How does an antibody hold on to a surface where charged, polar and greasy side chains lie close together, spread over helices, strands and loops? Charges and hydrogen-bonding groups give up water when they are covered and need partners in return, while nonpolar groups need a close fit. That is the problem posed by this site on a nonstructural protein from an unclassified member of the Microviridae.

The target sequence: MKLFSVFDSKASTFCIPFVSQNDSTALRDFAHAASDRNLEIGKYPTDFSLFRIGSFDKTTGVVVPEATPVSLGVAASLINFEG

The starting antibody Fv: VH: QVQLVQSGAEVKKPGASVKVSCKASGYKFTGLAIHWVRQAPGQGLEWMGYILTHIDSTEYNQKFKDRVTMTRDTSTSTVYMELSSLRSEDTAVYYCARTLIIDGVIDYWGQGTLVTVSS VL: DVVMTQSPLSLPVTLGQPASISCRSSQSLLDSSGYTALHWFQQRPGQSPRRLIYKVSNRASGVPDRFSGSGSGTDFTLKISRVEAEDVGVYYCSQSLDDIPTFGGGTKVEIK

All structures and outcomes here are computed, and none is measured. Numbering runs sequentially along each chain and follows no antibody scheme. Binder residues carry the label heavy or light, and unlabelled residues belong to the target. Each trial is compared with the reference, the best design so far, which at first is the starting Fv.

Q: Which direction does predicted binding move with heavy Ile101→Ala?

A: Downward. In CDR-H3, heavy Ile101 rests against Leu27 and Phe81, and its backbone hydrogen-bonds to Arg28. Alanine keeps no lasting contact, and heavy Glu59 also stops leaning on Asn22. A methyl group is probably too short to reach this hydrophobic patch. The isoleucine stays.

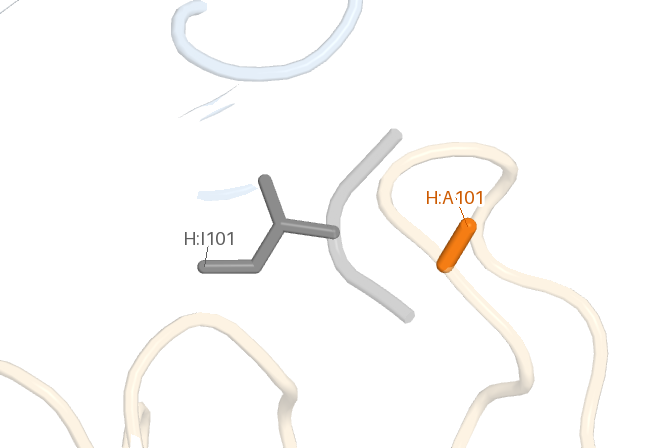
Heavy Ile101→Ala, with the old binder laid onto the new pose and no target residue near enough to draw; close-ups show the old side chain in gray, the new in orange and target residues in blue. Dashes in these pictures mark polar contacts in a single prediction; the text follows the consensus of the predictions, so the two can differ.

Q: Is the heavy Gly104→Asn variant predicted to bind worse than the reference?

A: No, they're comparable. This CDR-H3 glycine only grazes Arg28, whereas asparagine lies against it. Elsewhere, heavy Tyr27 gains hydrogen bonds to the backbone of Glu82 and Gly83, and light Asp99 to that of Thr25. The added contacts bring no clear benefit, so the reference stands.

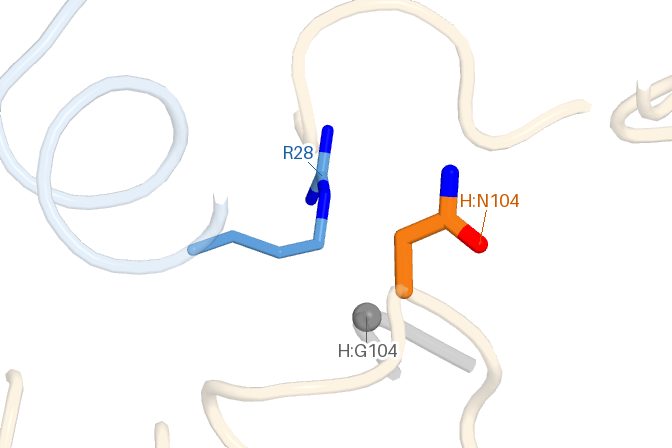
Heavy Gly104→Asn beside Arg28.

Q: Do heavy Ser57→Lys and light Asp98→Ser together make the modelled binder less effective?

A: Yes, far less. Heavy Ser57, in CDR-H2, touches Asp23 and hydrogen-bonds to it. Light Asp98, in CDR-L3, sits against Gln21 and bonds through its backbone to Asn22. The variant cannot be placed reliably on the target, so there are no new contacts to read. Lysine might suit Asp23 in charge yet be too long for the space, but either substitution could be responsible. Both are dropped.

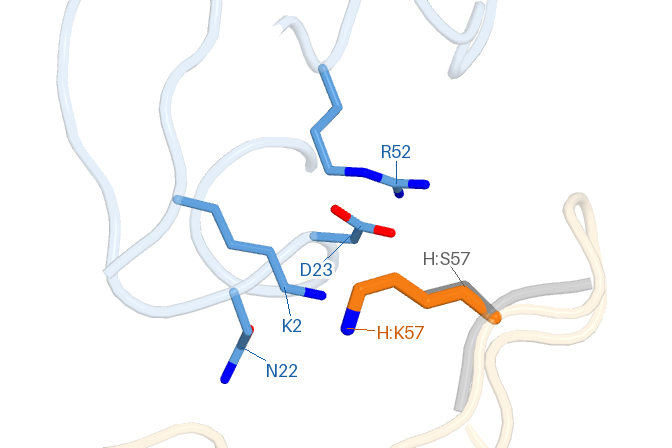
Heavy Ser57→Lys near Lys2, Asn22, Asp23 and Arg52, with the variant laid onto the earlier design's pose.

Q: Which way does computed binding go with light Asp98→Tyr?

A: Steeply downward, again without a trustworthy pose. A backbone hydrogen bond like the one to Asn22 does not require aspartate, but it does require the loop to hold its shape. Since the serine-containing pair also fares badly, bulk may not be the whole story: aspartate may help to set this loop against Gln21 and Asn22. It remains.

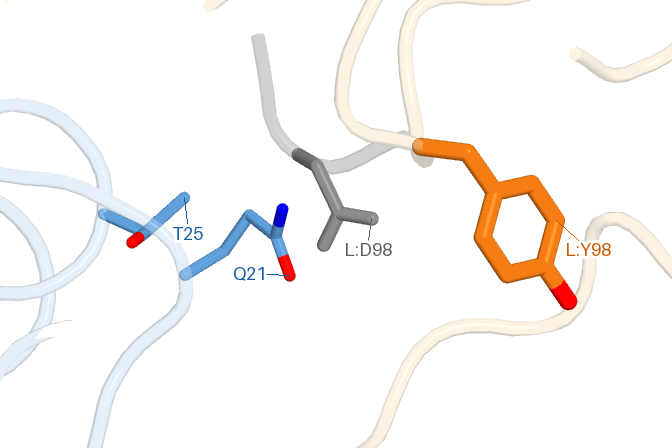
Light Asp98→Tyr near Gln21 and Thr25, with the variant superimposed on the earlier design's pose.

Q: Is the variant with heavy Asp103→Glu and light Ser33→Arg expected to bind worse than the reference?

A: No, about equally well. At heavy position 103 in CDR-H3, glutamate merely brushes Arg28, as aspartate does. In CDR-L1, arginine settles against His32, which light Ser33 scarcely reaches. A level result could mean two neutral substitutions or two that cancel. The pair is not adopted.

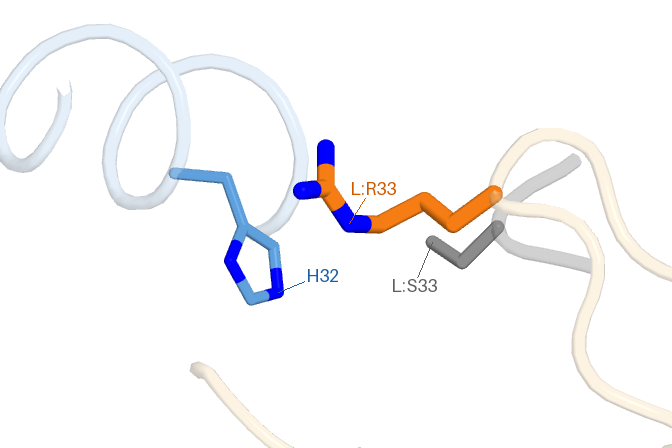
Light Ser33→Arg beside His32.

Q: Does heavy Glu59→Thr render the binder less effective in the prediction?

A: Yes, much less. Heavy Glu59, in CDR-H2, forms a salt bridge with Lys2 and lies against Asn22. With threonine, no dependable binding arrangement emerges. Being shorter and uncharged, it cannot replace the salt bridge, which suggests that this charge pair helps to anchor the Fv. Glutamate is retained.

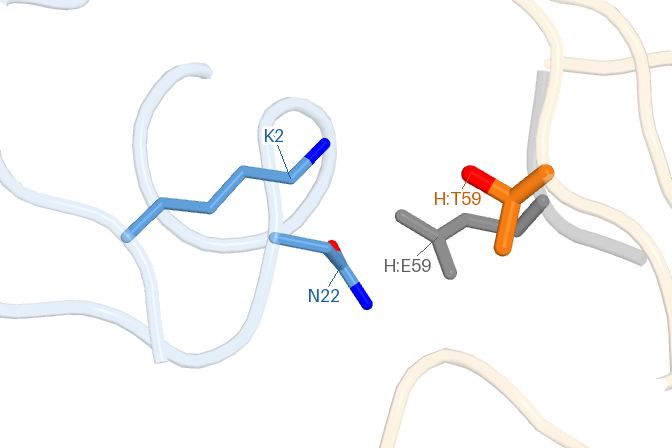
Heavy Glu59→Thr near Lys2 and Asn22, with the variant laid onto the earlier design's pose.

Q: Where does predicted binding go with heavy Leu52→Tyr and light Ile100→Glu?

A: Far down. Heavy Leu52, in CDR-H2, rests on Ser24, while light Ile100, in CDR-L3, just skims Asn22. The variant's placement is too uncertain to yield contacts. The ring could crowd the helix around Ser24, or the glutamate could bury an unpartnered charge; this trial cannot separate the two. Neither is kept.

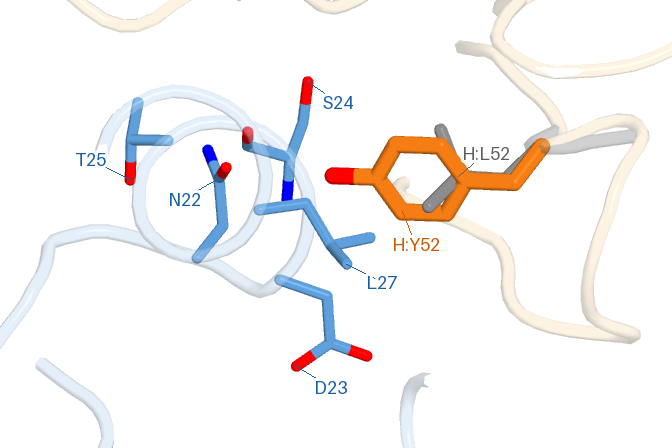
Heavy Leu52→Tyr near Asn22, Asp23, Ser24, Thr25 and Leu27, with the variant set onto the earlier design's pose.

Q: Is light Ser33→Arg on its own predicted to bind worse than the reference?

A: No, it's better. Arginine again lies against His32, and heavy Tyr27 gains a hydrogen bond to the Gly83 backbone. The long side chain and flat guanidinium group plausibly cover a ring that serine hardly touches. By comparison, heavy Asp103→Glu seems to mask this benefit in the earlier pair, though the contacts do not show how. This variant becomes the reference.

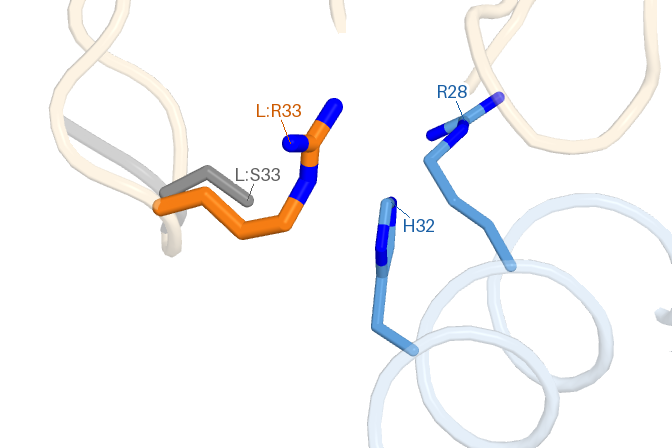
Light Ser33→Arg with Arg28 and His32.

Q: Does heavy Ile102→Tyr leave the modelled binder less effective?

A: Yes, less effective. In CDR-H3, heavy Ile102 touches Ala31, Phe81 and Glu82 and makes a backbone hydrogen bond to His32. Tyrosine keeps that packing but trades the His32 bond for bonds to the backbone of Leu78 and Ile79. Heavy Tyr27 and heavy Lys28 lose their bonds to the backbone of Gly83 and Asn80, respectively. In this setting, the ring may reach the target's tail at its neighbours' expense. The reference is unchanged.

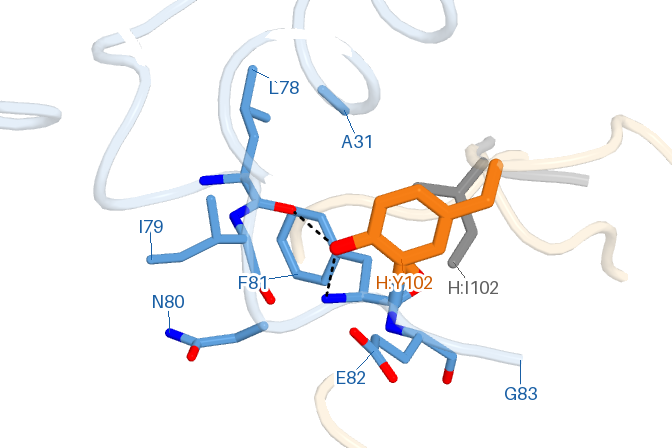
Heavy Ile102→Tyr among Ala31, Leu78, Ile79, Asn80, Phe81, Glu82 and Gly83.

Q: Which direction does computed binding take with heavy Leu100→Tyr?

A: Downward. Either side chain at this CDR-H3 position only grazes Phe81 and Gly83. Meanwhile, the same bonds from heavy Tyr27 and heavy Lys28 disappear, and heavy His54 parts from Phe81. The extra bulk apparently disturbs its surroundings without earning a contact of its own. Leucine stays.

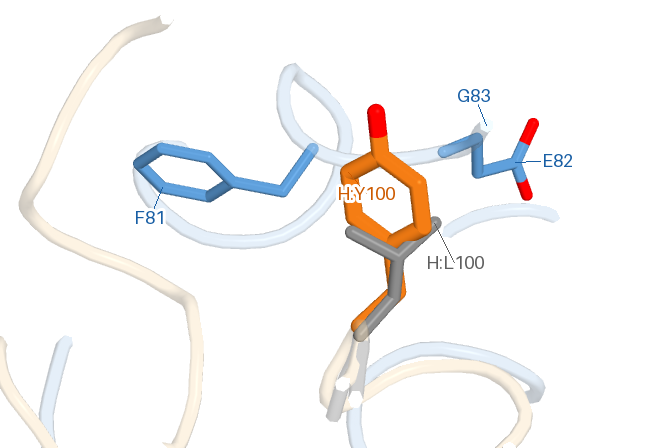
Heavy Leu100→Tyr near Phe81, Glu82 and Gly83.

Q: Is the light Ala37→Tyr variant worse at binding in the prediction?

A: No, it improves on the reference. Alanine at this CDR-L1 position has no stable contact, but tyrosine both lies against Arg28 and hydrogen-bonds to it. An aromatic ring is a natural partner for arginine's flat, charged end. Heavy Ile101 now also presses on Arg28, and light Arg33 meets Asp29 in a salt bridge.

The contacts lost in the previous trial vanish here too, so they are not indispensable; a firmer hold on the helix seems to outweigh them. Light Tyr37 joins light Arg33 in the new reference.

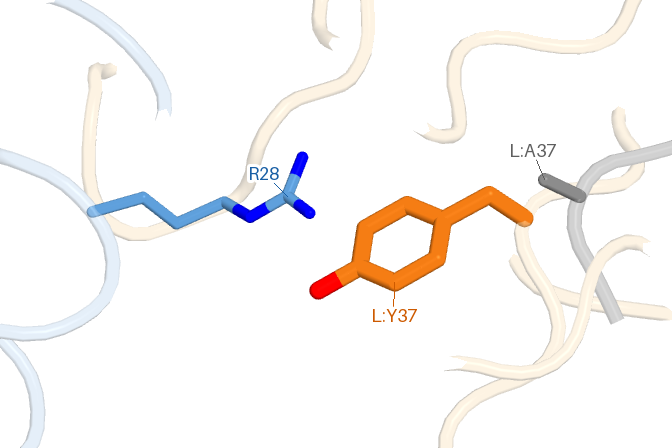
Light Ala37→Tyr beside Arg28.

Q: Are heavy Ala33→Ile and heavy Ile102→Tyr together expected to make the binder less effective?

A: No, more effective. In CDR-H1, isoleucine reaches Ser24, where alanine makes no steady contact, and heavy Tyr50 gains a hydrogen bond to that serine. Heavy Tyr102 preserves the isoleucine's contacts with Ala31 and His32, including the backbone bond, while adding a side-chain bond to His32 and contact with Phe81. Light Tyr37 gives up its hydrogen bond to Arg28, and light Asp99 its contact with Thr25.

Heavy Tyr102 is unfavorable alone in the earlier reference, where it bonds to the tail instead of His32. Its new surroundings may suit it better, or heavy Ile33 may supply the gain; neither is tested alone here. Both are carried forward.

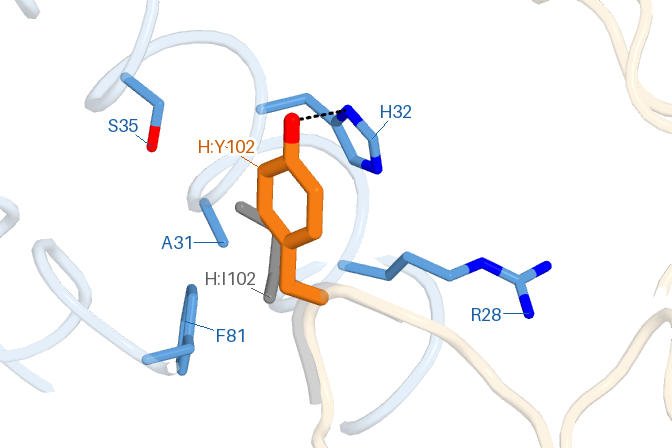
Heavy Ile102→Tyr among Arg28, Ala31, His32, Ser35 and Phe81.

Q: Which way does predicted binding move with light Ile100→Ala?

A: Down. The isoleucine's faint contact with Asn22 goes, although light Tyr35 now touches His32 and the light Ser96 backbone bonds to Arg28. These contacts hardly explain the decline. Perhaps a large nonpolar side chain supports CDR-L3 from within. The substitution is set aside.

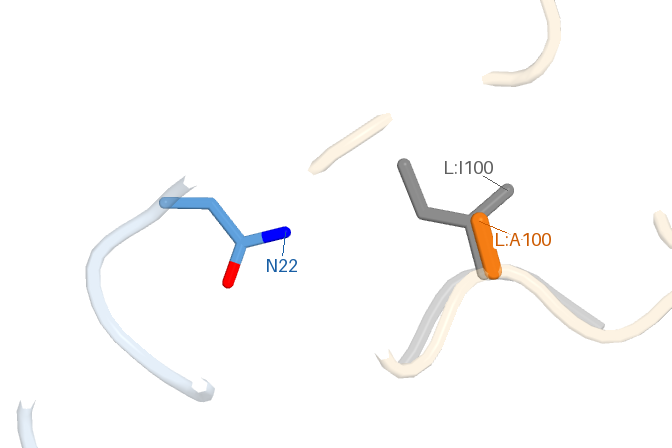
Light Ile100→Ala near Asn22.

Q: Does the variant with heavy Thr99→Ala and light Ile100→Leu bind worse than the reference in the model?

A: No, the two are similar. Heavy position 99, in CDR-H3, has no regular target contact with either residue, and leucine skims Asn22 just as isoleucine does. Heavy Leu52 comes against Ser24, and the light Ser96 backbone bonds to Arg28. The result fits the idea that light position 100 needs nonpolar bulk, though the paired substitution limits that inference. The reference holds.

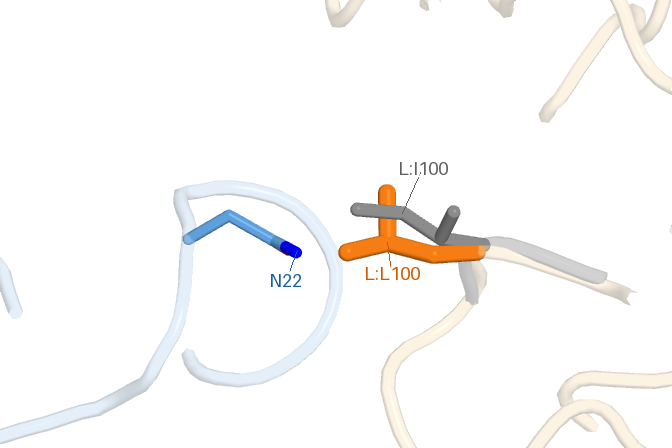
Light Ile100→Leu near Asn22.

Q: Does heavy Thr30→Val make the binder less effective by prediction?

A: No, it is about as effective. Valine in CDR-H1 touches Ser77, where threonine has no consistent contact, and heavy Lys28 gains a hydrogen bond to the Ser77 backbone. These peripheral contacts appear to add little, and the substitution is not taken up.

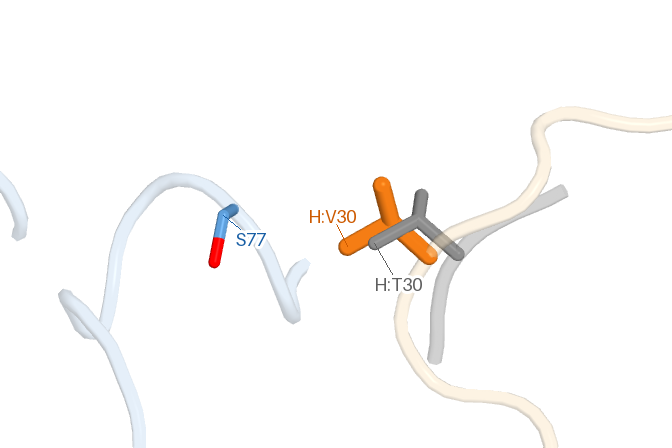
Heavy Thr30→Val beside Ser77.

The best design overall thus carries heavy Ala33→Ile, heavy Ile102→Tyr, light Ser33→Arg and light Ala37→Tyr. It is predicted to bind far better than the starting Fv, with a confidently modelled interface.

Its sequences: VH: QVQLVQSGAEVKKPGASVKVSCKASGYKFTGLIIHWVRQAPGQGLEWMGYILTHIDSTEYNQKFKDRVTMTRDTSTSTVYMELSSLRSEDTAVYYCARTLIYDGVIDYWGQGTLVTVSS VL: DVVMTQSPLSLPVTLGQPASISCRSSQSLLDSRGYTYLHWFQQRPGQSPRRLIYKVSNRASGVPDRFSGSGSGTDFTLKISRVEAEDVGVYYCSQSLDDIPTFGGGTKVEIK

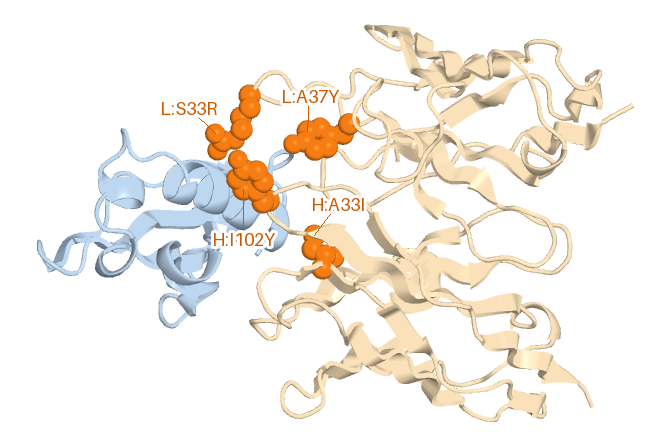
The whole final complex, with the target in pale blue, the binder in pale orange and side chains that differ from the start as orange spheres.

So what does this target want from a binder? The predictions favor surrounding the helix from Asp23 to His32. That means a sizeable hydrophobic side chain at heavy 101 against Leu27 and Arg28, an aromatic one at light 37 against Arg28, and a long, positive one at light 33 for Asp29 and His32. Light Asp99 supplies a countercharge to Arg28, though it is never varied. Heavy Ile33 at Ser24 and heavy Tyr102 at Ala31, His32 and Phe81 are favored as a pair, with light Tyr37 present.

Around the start of the helix, the predictions favor keeping the acid at heavy 59 for Lys2, aspartate at light 98 by Gln21 and Asn22, and nonpolar bulk at light 100. Small, polar heavy Ser57 and aliphatic heavy Leu52 are prudent to retain, although each is changed only within a pair. They disfavor trimming heavy Ile101 or light Ile100 to alanine, removing the charge at heavy 59, and placing tyrosine at light 98 or heavy 100. Extra contacts with Ser77 or the target's tail are no assurance of better predicted binding.